Biochemist: The target is the putative O-methyltransferase YrrM: MSHLDSLLAELEVTADAYWNISRENAVLLSSLLKAMGARRVLEVGTSNGYSTLWFAEAVAANGGEVVTLEFDPGRAALARENFERAGLAATITLIEGDACQTLKTLTGSAPFDFVFLDAEKPEYAEYLRLAVPLTRTNGLIIGDDTISLAAQMPEYLALAFAHPELESVAVPIDDGIVLSRKKG

The starting minibinder is: GNAEEIFRSLRRLPPTYEYFILAGAQYVAAGNFERAFFLLERSFVKSKRAERRQARANARGETEESRERLEYRRRVRLILARILELLRALIAAQ

Modelled complex:
Amino acid sequence: MSHLDSLLAELEVTADAYWNISRENAVLLSSLLKAMGARRVLEVGTSNGYSTLWFAEAVAANGGEVVTLEFDPGRAALARENFERAGLAATITLIEGDACQTLKTLTGSAPFDFVFLDAEKPEYAEYLRLAVPLTRTNGLIIGDDTISLAAQMPEYLALAFAHPELESVAVPIDDGIVLSRKKG
Amino acid sequence: GNAEEIFRSLRRLPPTYEYFILAGAQYVAAGNFERAFFLLERSFVKSKRAERRQARANARGETEESRERLEYRRRVRLILARILELLRALIAAQ
Repeated sequence: MSHLDSLLAELEVTADAYWNISRENAVLLSSLLKAMGARRVLEVGTSNGYSTLWFAEAVAANGGEVVTLEFDPGRAALARENFERAGLAATITLIEGDACQTLKTLTGSAPFDFVFLDAEKPEYAEYLRLAVPLTRTNGLIIGDDTISLAAQMPEYLALAFAHPELESVAVPIDDGIVLSRKKG
Repeated sequence: GNAEEIFRSLRRLPPTYEYFILAGAQYVAAGNFERAFFLLERSFVKSKRAERRQARANARGETEESRERLEYRRRVRLILARILELLRALIAAQ
């Protein structure tokens, strides 16, 4: 078992307390990143860094990077510790603060191949509006918990399926995801 | 009252939940029951998944350790379910 594999298993013991995605979801998303040859990932909602580590591992061989946003200083500190333990800290940039404000500061940066939304569910519609211009043509925007917590995100669900620049599909894996492709 | 019972129930959660216990208690003390509900509902959903996963694993071969893990998952789910029930009642009374 690799050092990274051991750390991921350790974090899974407390996955419910840190709102982590399941390993099944993590493997799916990591496989998509690898198949796409993705190099730039944006994550909204770091928590203890579990999904971030999966994404960083997936893009590291391509010289890629992960930008991850976390509001809470305590969770951010824990995530940074886990990134160092995994040897992936050089691949990851963690930005603390309000996600909507931070997303606005990313305007004009190189576009992202893959955006993962996993923070405040009532804010998902605003995250999506800010993420679309940050996403490259044929890039993906993934919203998590879309079945289990759908009642907290009705505006996001409506927007993802009605947005003229997005082609979206609901994927009923575990807590549910919505996969949106930015059209060309 | 319902708020007092929520505080007692939060204290029964395992130490790994300490961060969310403190945040939830602060929202409840401030009367922000909807924010507490959203916070803890997310934890509840994740606890249900953790319990289902452990139950499936135990069905393939149970040990004393795995039985204890399943009991831990069930306890967490039930505590969170009770807290959400109480929060729903407080929200409805506003």

Structural biologist: All structures and effects on binding here are computational predictions, not measurements.

Biochemist: The first step changes the binder's Y to Q at position 19 and R to F at position 42. What happens?

Structural biologist: Y19, in helix 2, contacts target D72 and R75. R42, in helix 3, forms salt bridges with target D118 and D145 and hydrogen bonds to the D118 and A119 backbone. The predicted effect is strongly negative, with no reliable placement of the binder. Phenylalanine cannot supply those polar bonds, though either substitution could be responsible.

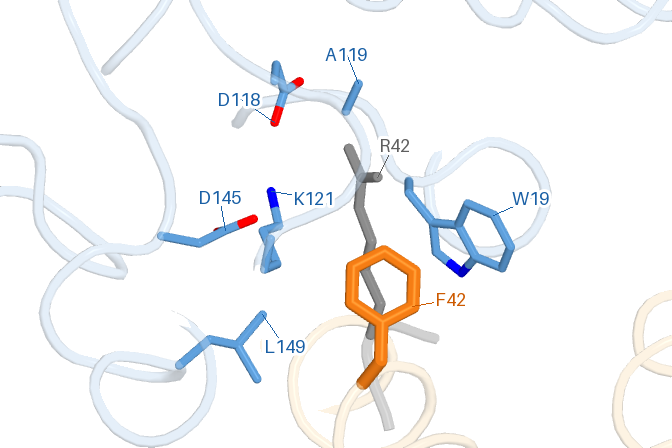
R to F at position 42, with the old side chain gray, the new orange, and target W19, D118, A119, K121, D145 and L149 blue. Each close-up shows one of several predicted models, with close polar atoms joined by dashes; the text goes by what most predictions agree on, which may be fewer bonds.

Biochemist: What about A to K at position 23?

Structural biologist: A23, in helix 2, has no consistent target contact. Lysine is predicted to be highly advantageous and enters the parent sequence. It only grazes target F71, while binder R35 loses its salt bridge to target E120, so the contacts don't explain the gain.

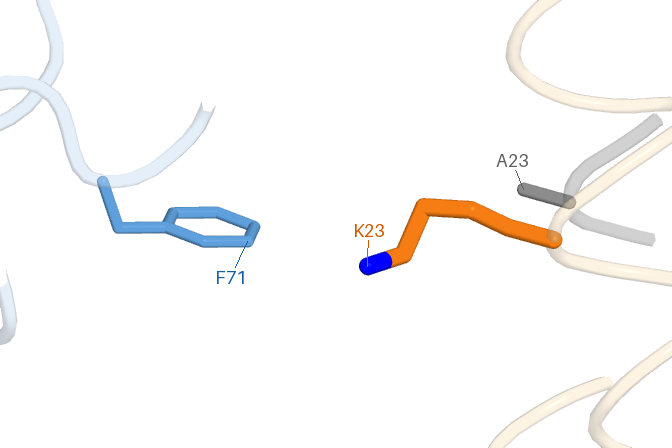
A to K at position 23, with target F71.

Biochemist: And Y to H at position 19 with E to S at position 41?

Structural biologist: Y19 rests against target D72 and R75, while E41, in helix 3, meets target L149 and hydrogen bonds to Q152. The pair is predicted to be damaging. Histidine keeps tyrosine's contacts, but serine scarcely reaches either partner. Its shortness may be the cost, although this step doesn't isolate it.

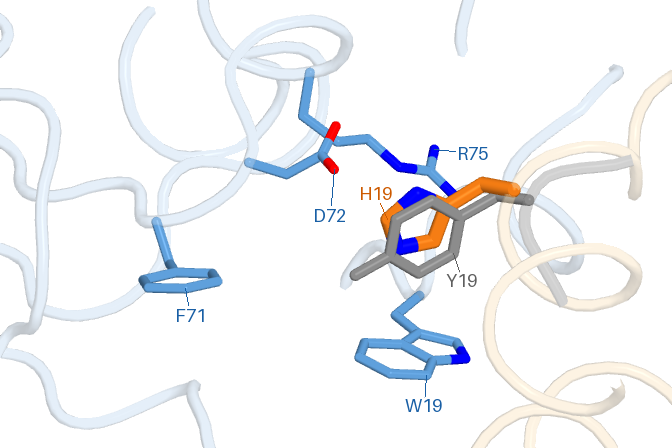
Y to H at position 19, with target W19, F71, D72 and R75.

Biochemist: How do T to K at position 16 and K to N at position 46 fare?

Structural biologist: Loop residue T16 skims target T14 and A17. K46, in helix 3, lies against target D16 and W19 and pairs with D145 and D175. The prediction is sharply negative, and no dependable complex emerges. A short, neutral asparagine probably cannot satisfy those acids, though the loop substitution may contribute.

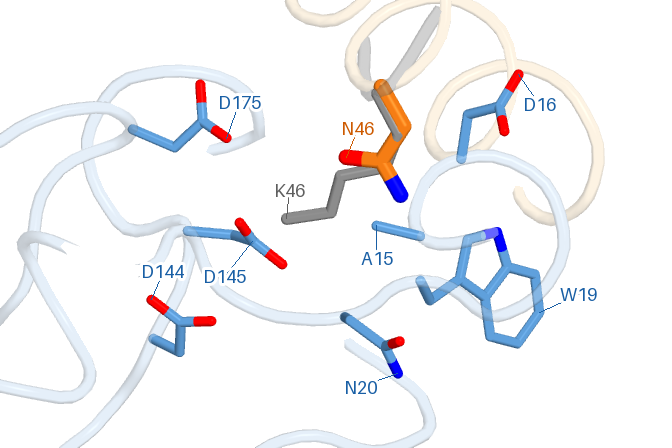
K to N at position 46, with target D16, W19, D145 and D175.

Biochemist: What does V to L at position 45 do?

Structural biologist: V45, in helix 3, sits against target S148 and L149. Leucine is predicted to be very damaging. It touches the same residues, but the binder shifts, and its R42 and R49 lose their hydrogen bonds to the target backbone. The extra bulk seems to displace the helix.

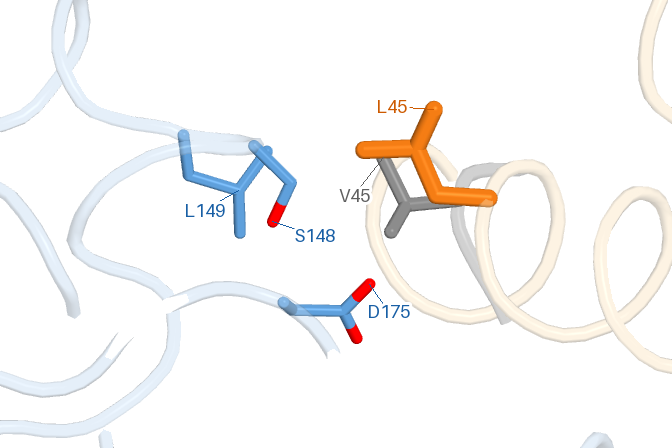
V to L at position 45, with target S148, L149 and D175.

Biochemist: Next, Y to D at position 19 and E to R at position 41?

Structural biologist: Y19 contacts target D72 and R75, and E41 contacts target L149 and Q152. The predicted effect is strongly negative, leaving the binding mode uncertain. Aspartate might repel target D72, and arginine might fit poorly in glutamate's place, but their effects cannot be separated.

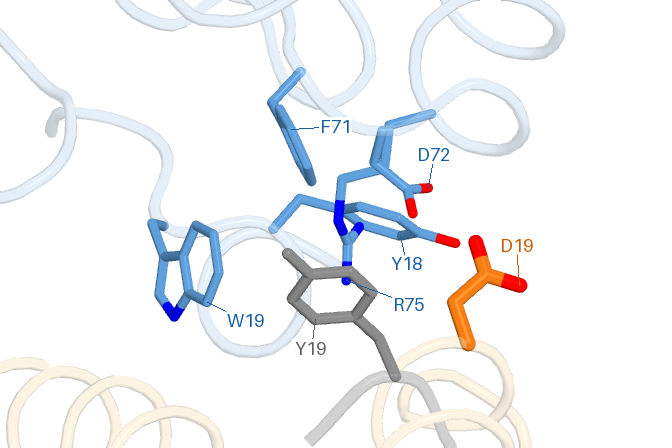
Y to D at position 19, with target W19, F71, D72 and R75.

Biochemist: And Y to S at position 17 with F to Y at position 38?

Structural biologist: Loop residue Y17 lies over target D16 and A17, hydrogen bonding to D16. F38, in helix 3, rests on target P122 and Q152. This step is predicted to be severely damaging, with no trustworthy arrangement of the chains. Losing a ring at 17 or adding a hydroxyl at 38 could explain it.

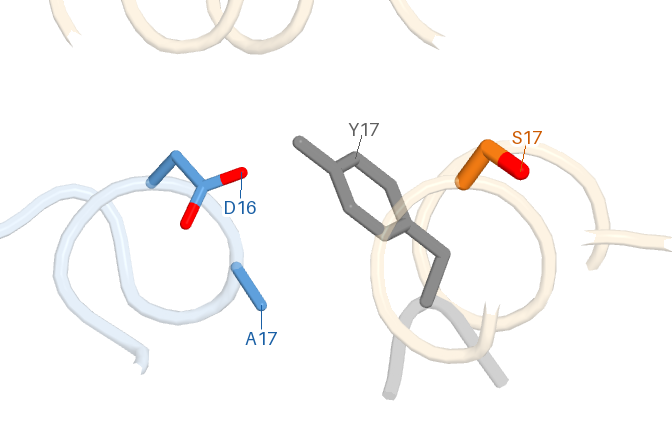
Y to S at position 17, overlaid on the parent's pose, with target D16 and A17.

Biochemist: What about R to Y at position 42 with K to I at position 46?

Structural biologist: Between them, R42 and K46 pair with target D118, D145 and D175. The predicted effect is heavily negative. Both replacements still touch target W19, and tyrosine hydrogen bonds to target Q152, but the salt bridges vanish, the binder moves, and its Y17 loses contact. This acidic patch probably needs positive partners.

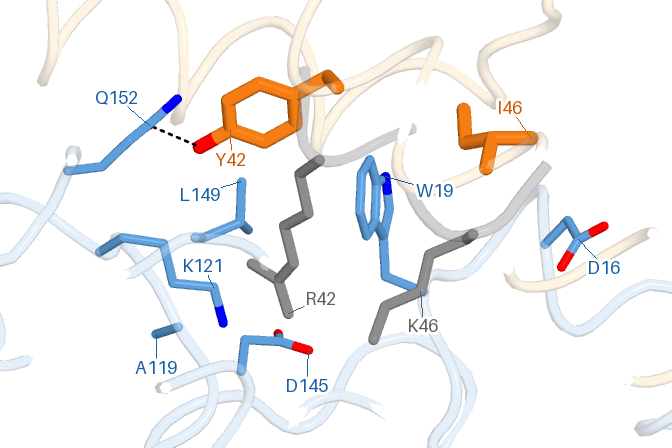
R to Y at position 42 and K to I at position 46, with target D16, W19, D145, L149 and Q152.

Biochemist: What follows from F to A at position 20 and S to T at position 47?

Structural biologist: F20, in helix 2, contacts target A17 and W19, while S47, in helix 3, brushes target D16. The predicted effect is positive, and both substitutions join the parent sequence. A20 makes no lasting contact, and T47 remains peripheral. Binder Y19 now reaches target W19, and binder R53 replaces R49 in pairing with target D174, although binder R42 loses its bridge to target D145. Removing the ring may let its neighbours settle, but neither substitution appears alone.

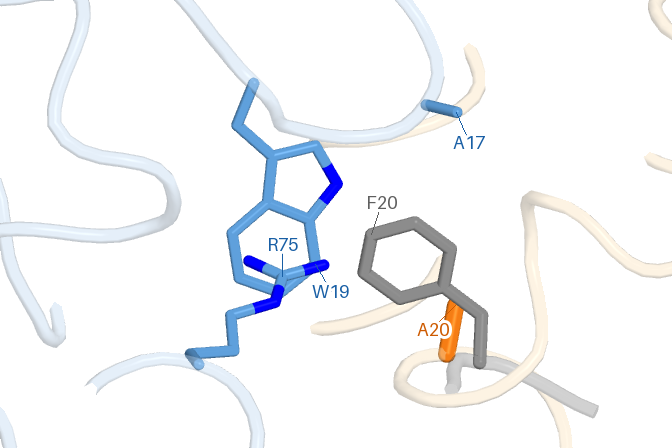
F to A at position 20, with target A17, W19 and R75.

Biochemist: And F to I at position 38 with K to W at position 46?

Structural biologist: F38 covers target P122 and Q152, and K46 bridges target D145 and D175. The combination is predicted to be very damaging. Isoleucine keeps both neighbours, and tryptophan touches target A15, D16, W19 and the N20 backbone. Those contacts may not compensate for the missing charge, though isoleucine could share the blame.

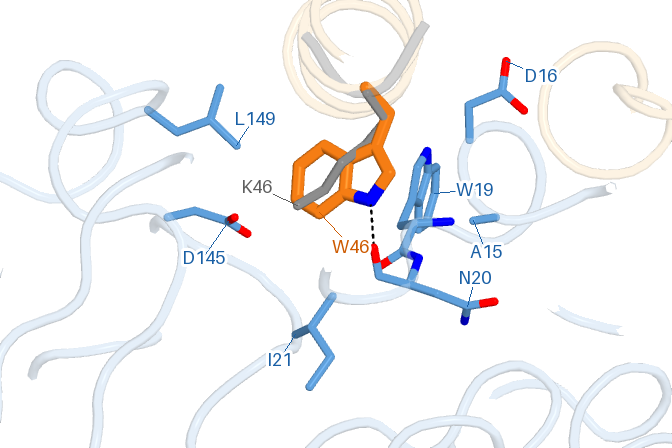
K to W at position 46, with target A15, D16, W19, N20 and D145.

Biochemist: How about R to E at position 53 and L to R at position 70?

Structural biologist: R53, in helix 3, pairs with target D174; L70, in helix 4, has no regular target partner. The prediction is strongly negative, and the binder's placement is unresolved. Glutamate may repel D174, or arginine may disturb the binder's own fold.

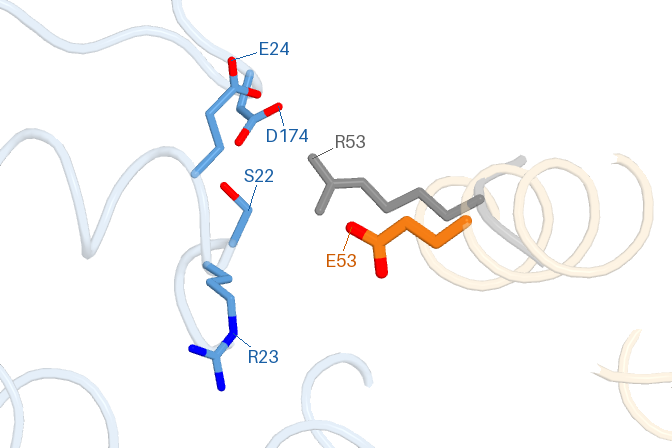
R to E at position 53, overlaid on the parent's pose, with target S22, R23, E24 and D174.

Biochemist: Next, R to Q at position 42 and A to R at position 50?

Structural biologist: R42 bonds to target D118 and A119, and A50, in helix 3, touches target D16. This is predicted to be severely damaging. Glutamine retains only target K121 and L149, while R50 pairs with target D16 and D175. A new charge farther along the helix apparently cannot replace R42, and might itself disrupt the fit.

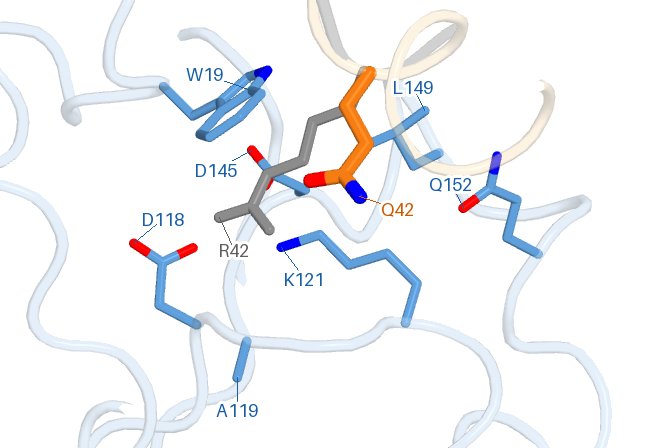
R to Q at position 42, with target D118, A119, K121 and L149.

Biochemist: What do E to D at position 41 and R to E at position 73 do?

Structural biologist: E41 meets target L149 and Q152. R73, in helix 4, pairs with target D16 and bonds to the V13 backbone. The predicted effect is sharply negative. Aspartate keeps Q152 but loses L149, and glutamate hardly contacts D16. Shorter reach and charge repulsion are both plausible causes.

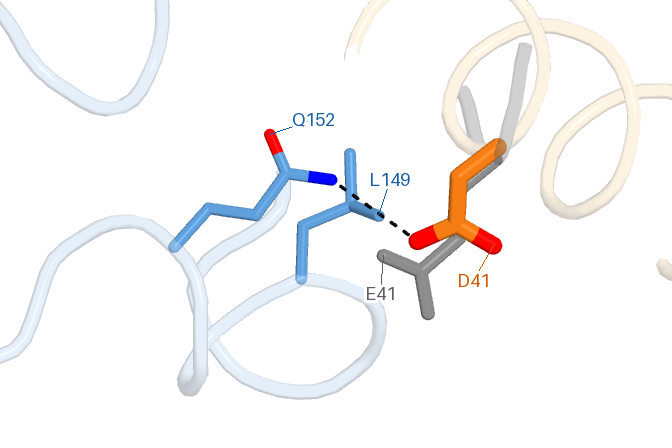
E to D at position 41, with target L149 and Q152.

Biochemist: And R to H at position 53?

Structural biologist: R53 forms a salt bridge with target D174. Histidine is predicted to be tolerated, and the parent sequence stays unchanged. It hydrogen bonds to D174, which binder R49 now also touches, so a full positive charge seems dispensable here.

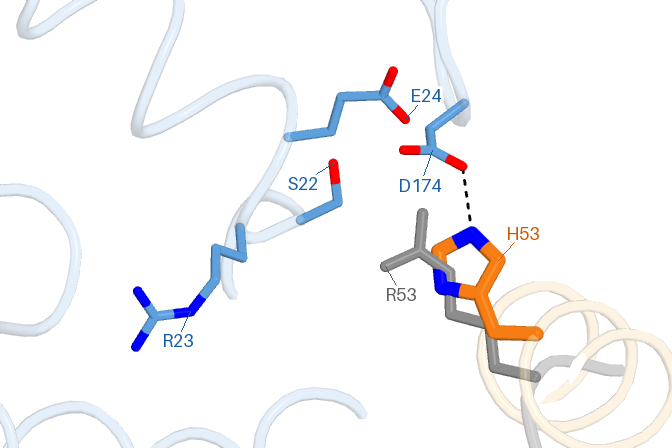
R to H at position 53, with target S22, R23, E24 and D174.

Biochemist: What about R to Y at position 42 alone?

Structural biologist: R42 pairs with target D118 and bonds to the D118 and A119 backbone. Tyrosine is predicted to be very damaging. It preserves the packing and hydrogen bonds to target D118, K121 and D145, suggesting that arginine's charge and backbone bonds are what matter.

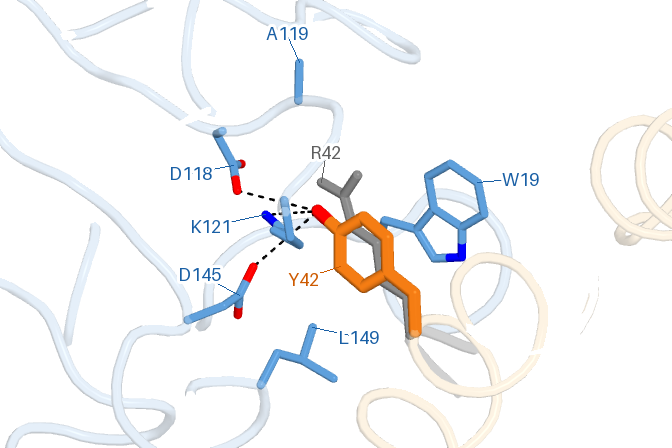
R to Y at position 42, with target W19, D118, K121, D145 and L149.

Biochemist: How do L to R at position 22 and R to F at position 73 fare?

Structural biologist: L22, in helix 2, lacks a stable target contact, while R73 engages target V13 and D16. The pair is predicted to be advantageous and enters the parent sequence. R22 forms a salt bridge with target D72, F73 lies against target D16, and binder R69 takes over the bond to V13. The new charge pair may help, but neither substitution is isolated.

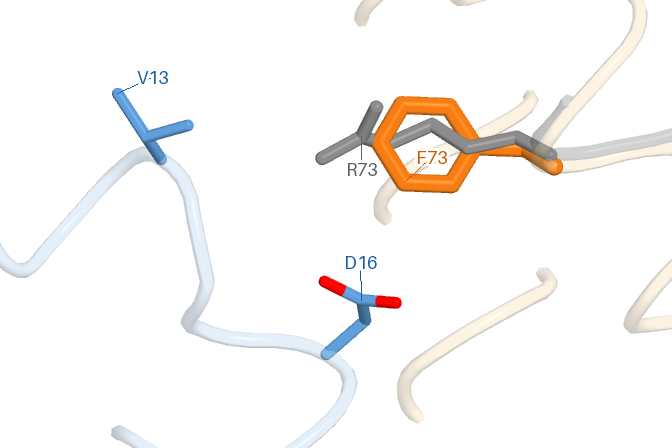
R to F at position 73, with target V13 and D16.

Biochemist: And R to Y at position 49?

Structural biologist: R49, in helix 3, touches target S22, pairs with D175 and bonds to the N20 backbone. The predicted effect is negative. Tyrosine rests against target S148, D174 and D175, probably a poor exchange for those polar bonds.

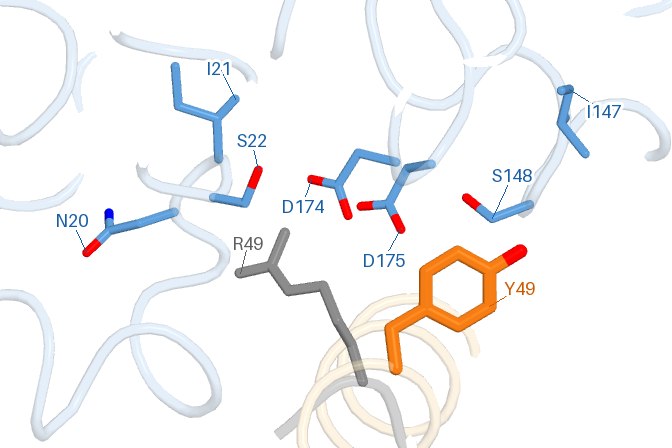
R to Y at position 49, with target N20, S22, S148, D174 and D175.

Biochemist: What about Y to K at position 19 and R to I at position 69?

Structural biologist: Y19 contacts target W19, D72 and R75, and R69, in helix 4, bonds to the target's V13 backbone. This is predicted to be highly damaging, with no convincing complex. Lysine may repel R75, and isoleucine's side chain cannot hydrogen bond; either could matter.

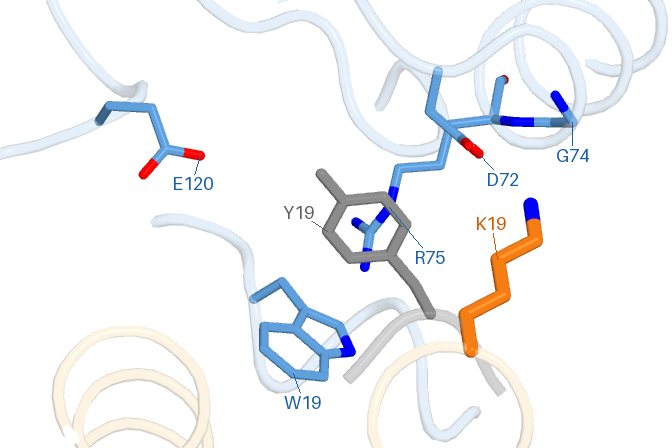
Y to K at position 19, with target W19, D72 and R75.

Biochemist: Which design ranks highest?

Structural biologist: The one carrying A20, R22, K23, T47 and F73, predicted to be far better than the start: GNAEEIFRSLRRLPPTYEYAIRKGAQYVAAGNFERAFFLLERSFVKTKRAERRQARANARGETEESRERLEYFRRVRLILARILELLRALIAAQ

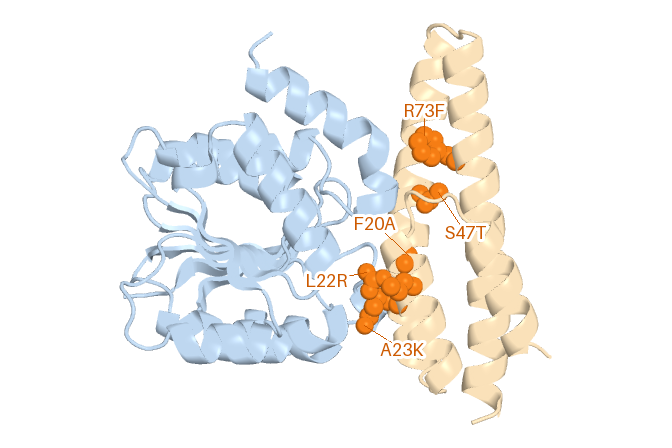
The final complex, with the target pale blue, the binder pale orange, and side chains that differ from the start as orange spheres.

Biochemist: So what does this target want from a binder?

Structural biologist: The predictions favor long, positive side chains along helix 3: R42 for target D118, K46 for target D145 and D175, and R49 for target D175. Around them, they favor compact valine at 45 and retaining E41 and the aromatics Y17, Y19 and F38, although those four change only in paired steps. Lysine at 23 is favored for unclear reasons, as are the pairs A20 with T47 and R22 with F73. Position 53 accepts arginine or histidine. The predictions argue against removing the charge at 42, 46 or 49, adding bulk at 45 and, less certainly, placing acids at 19, 53 or 73, beside the target's own aspartates.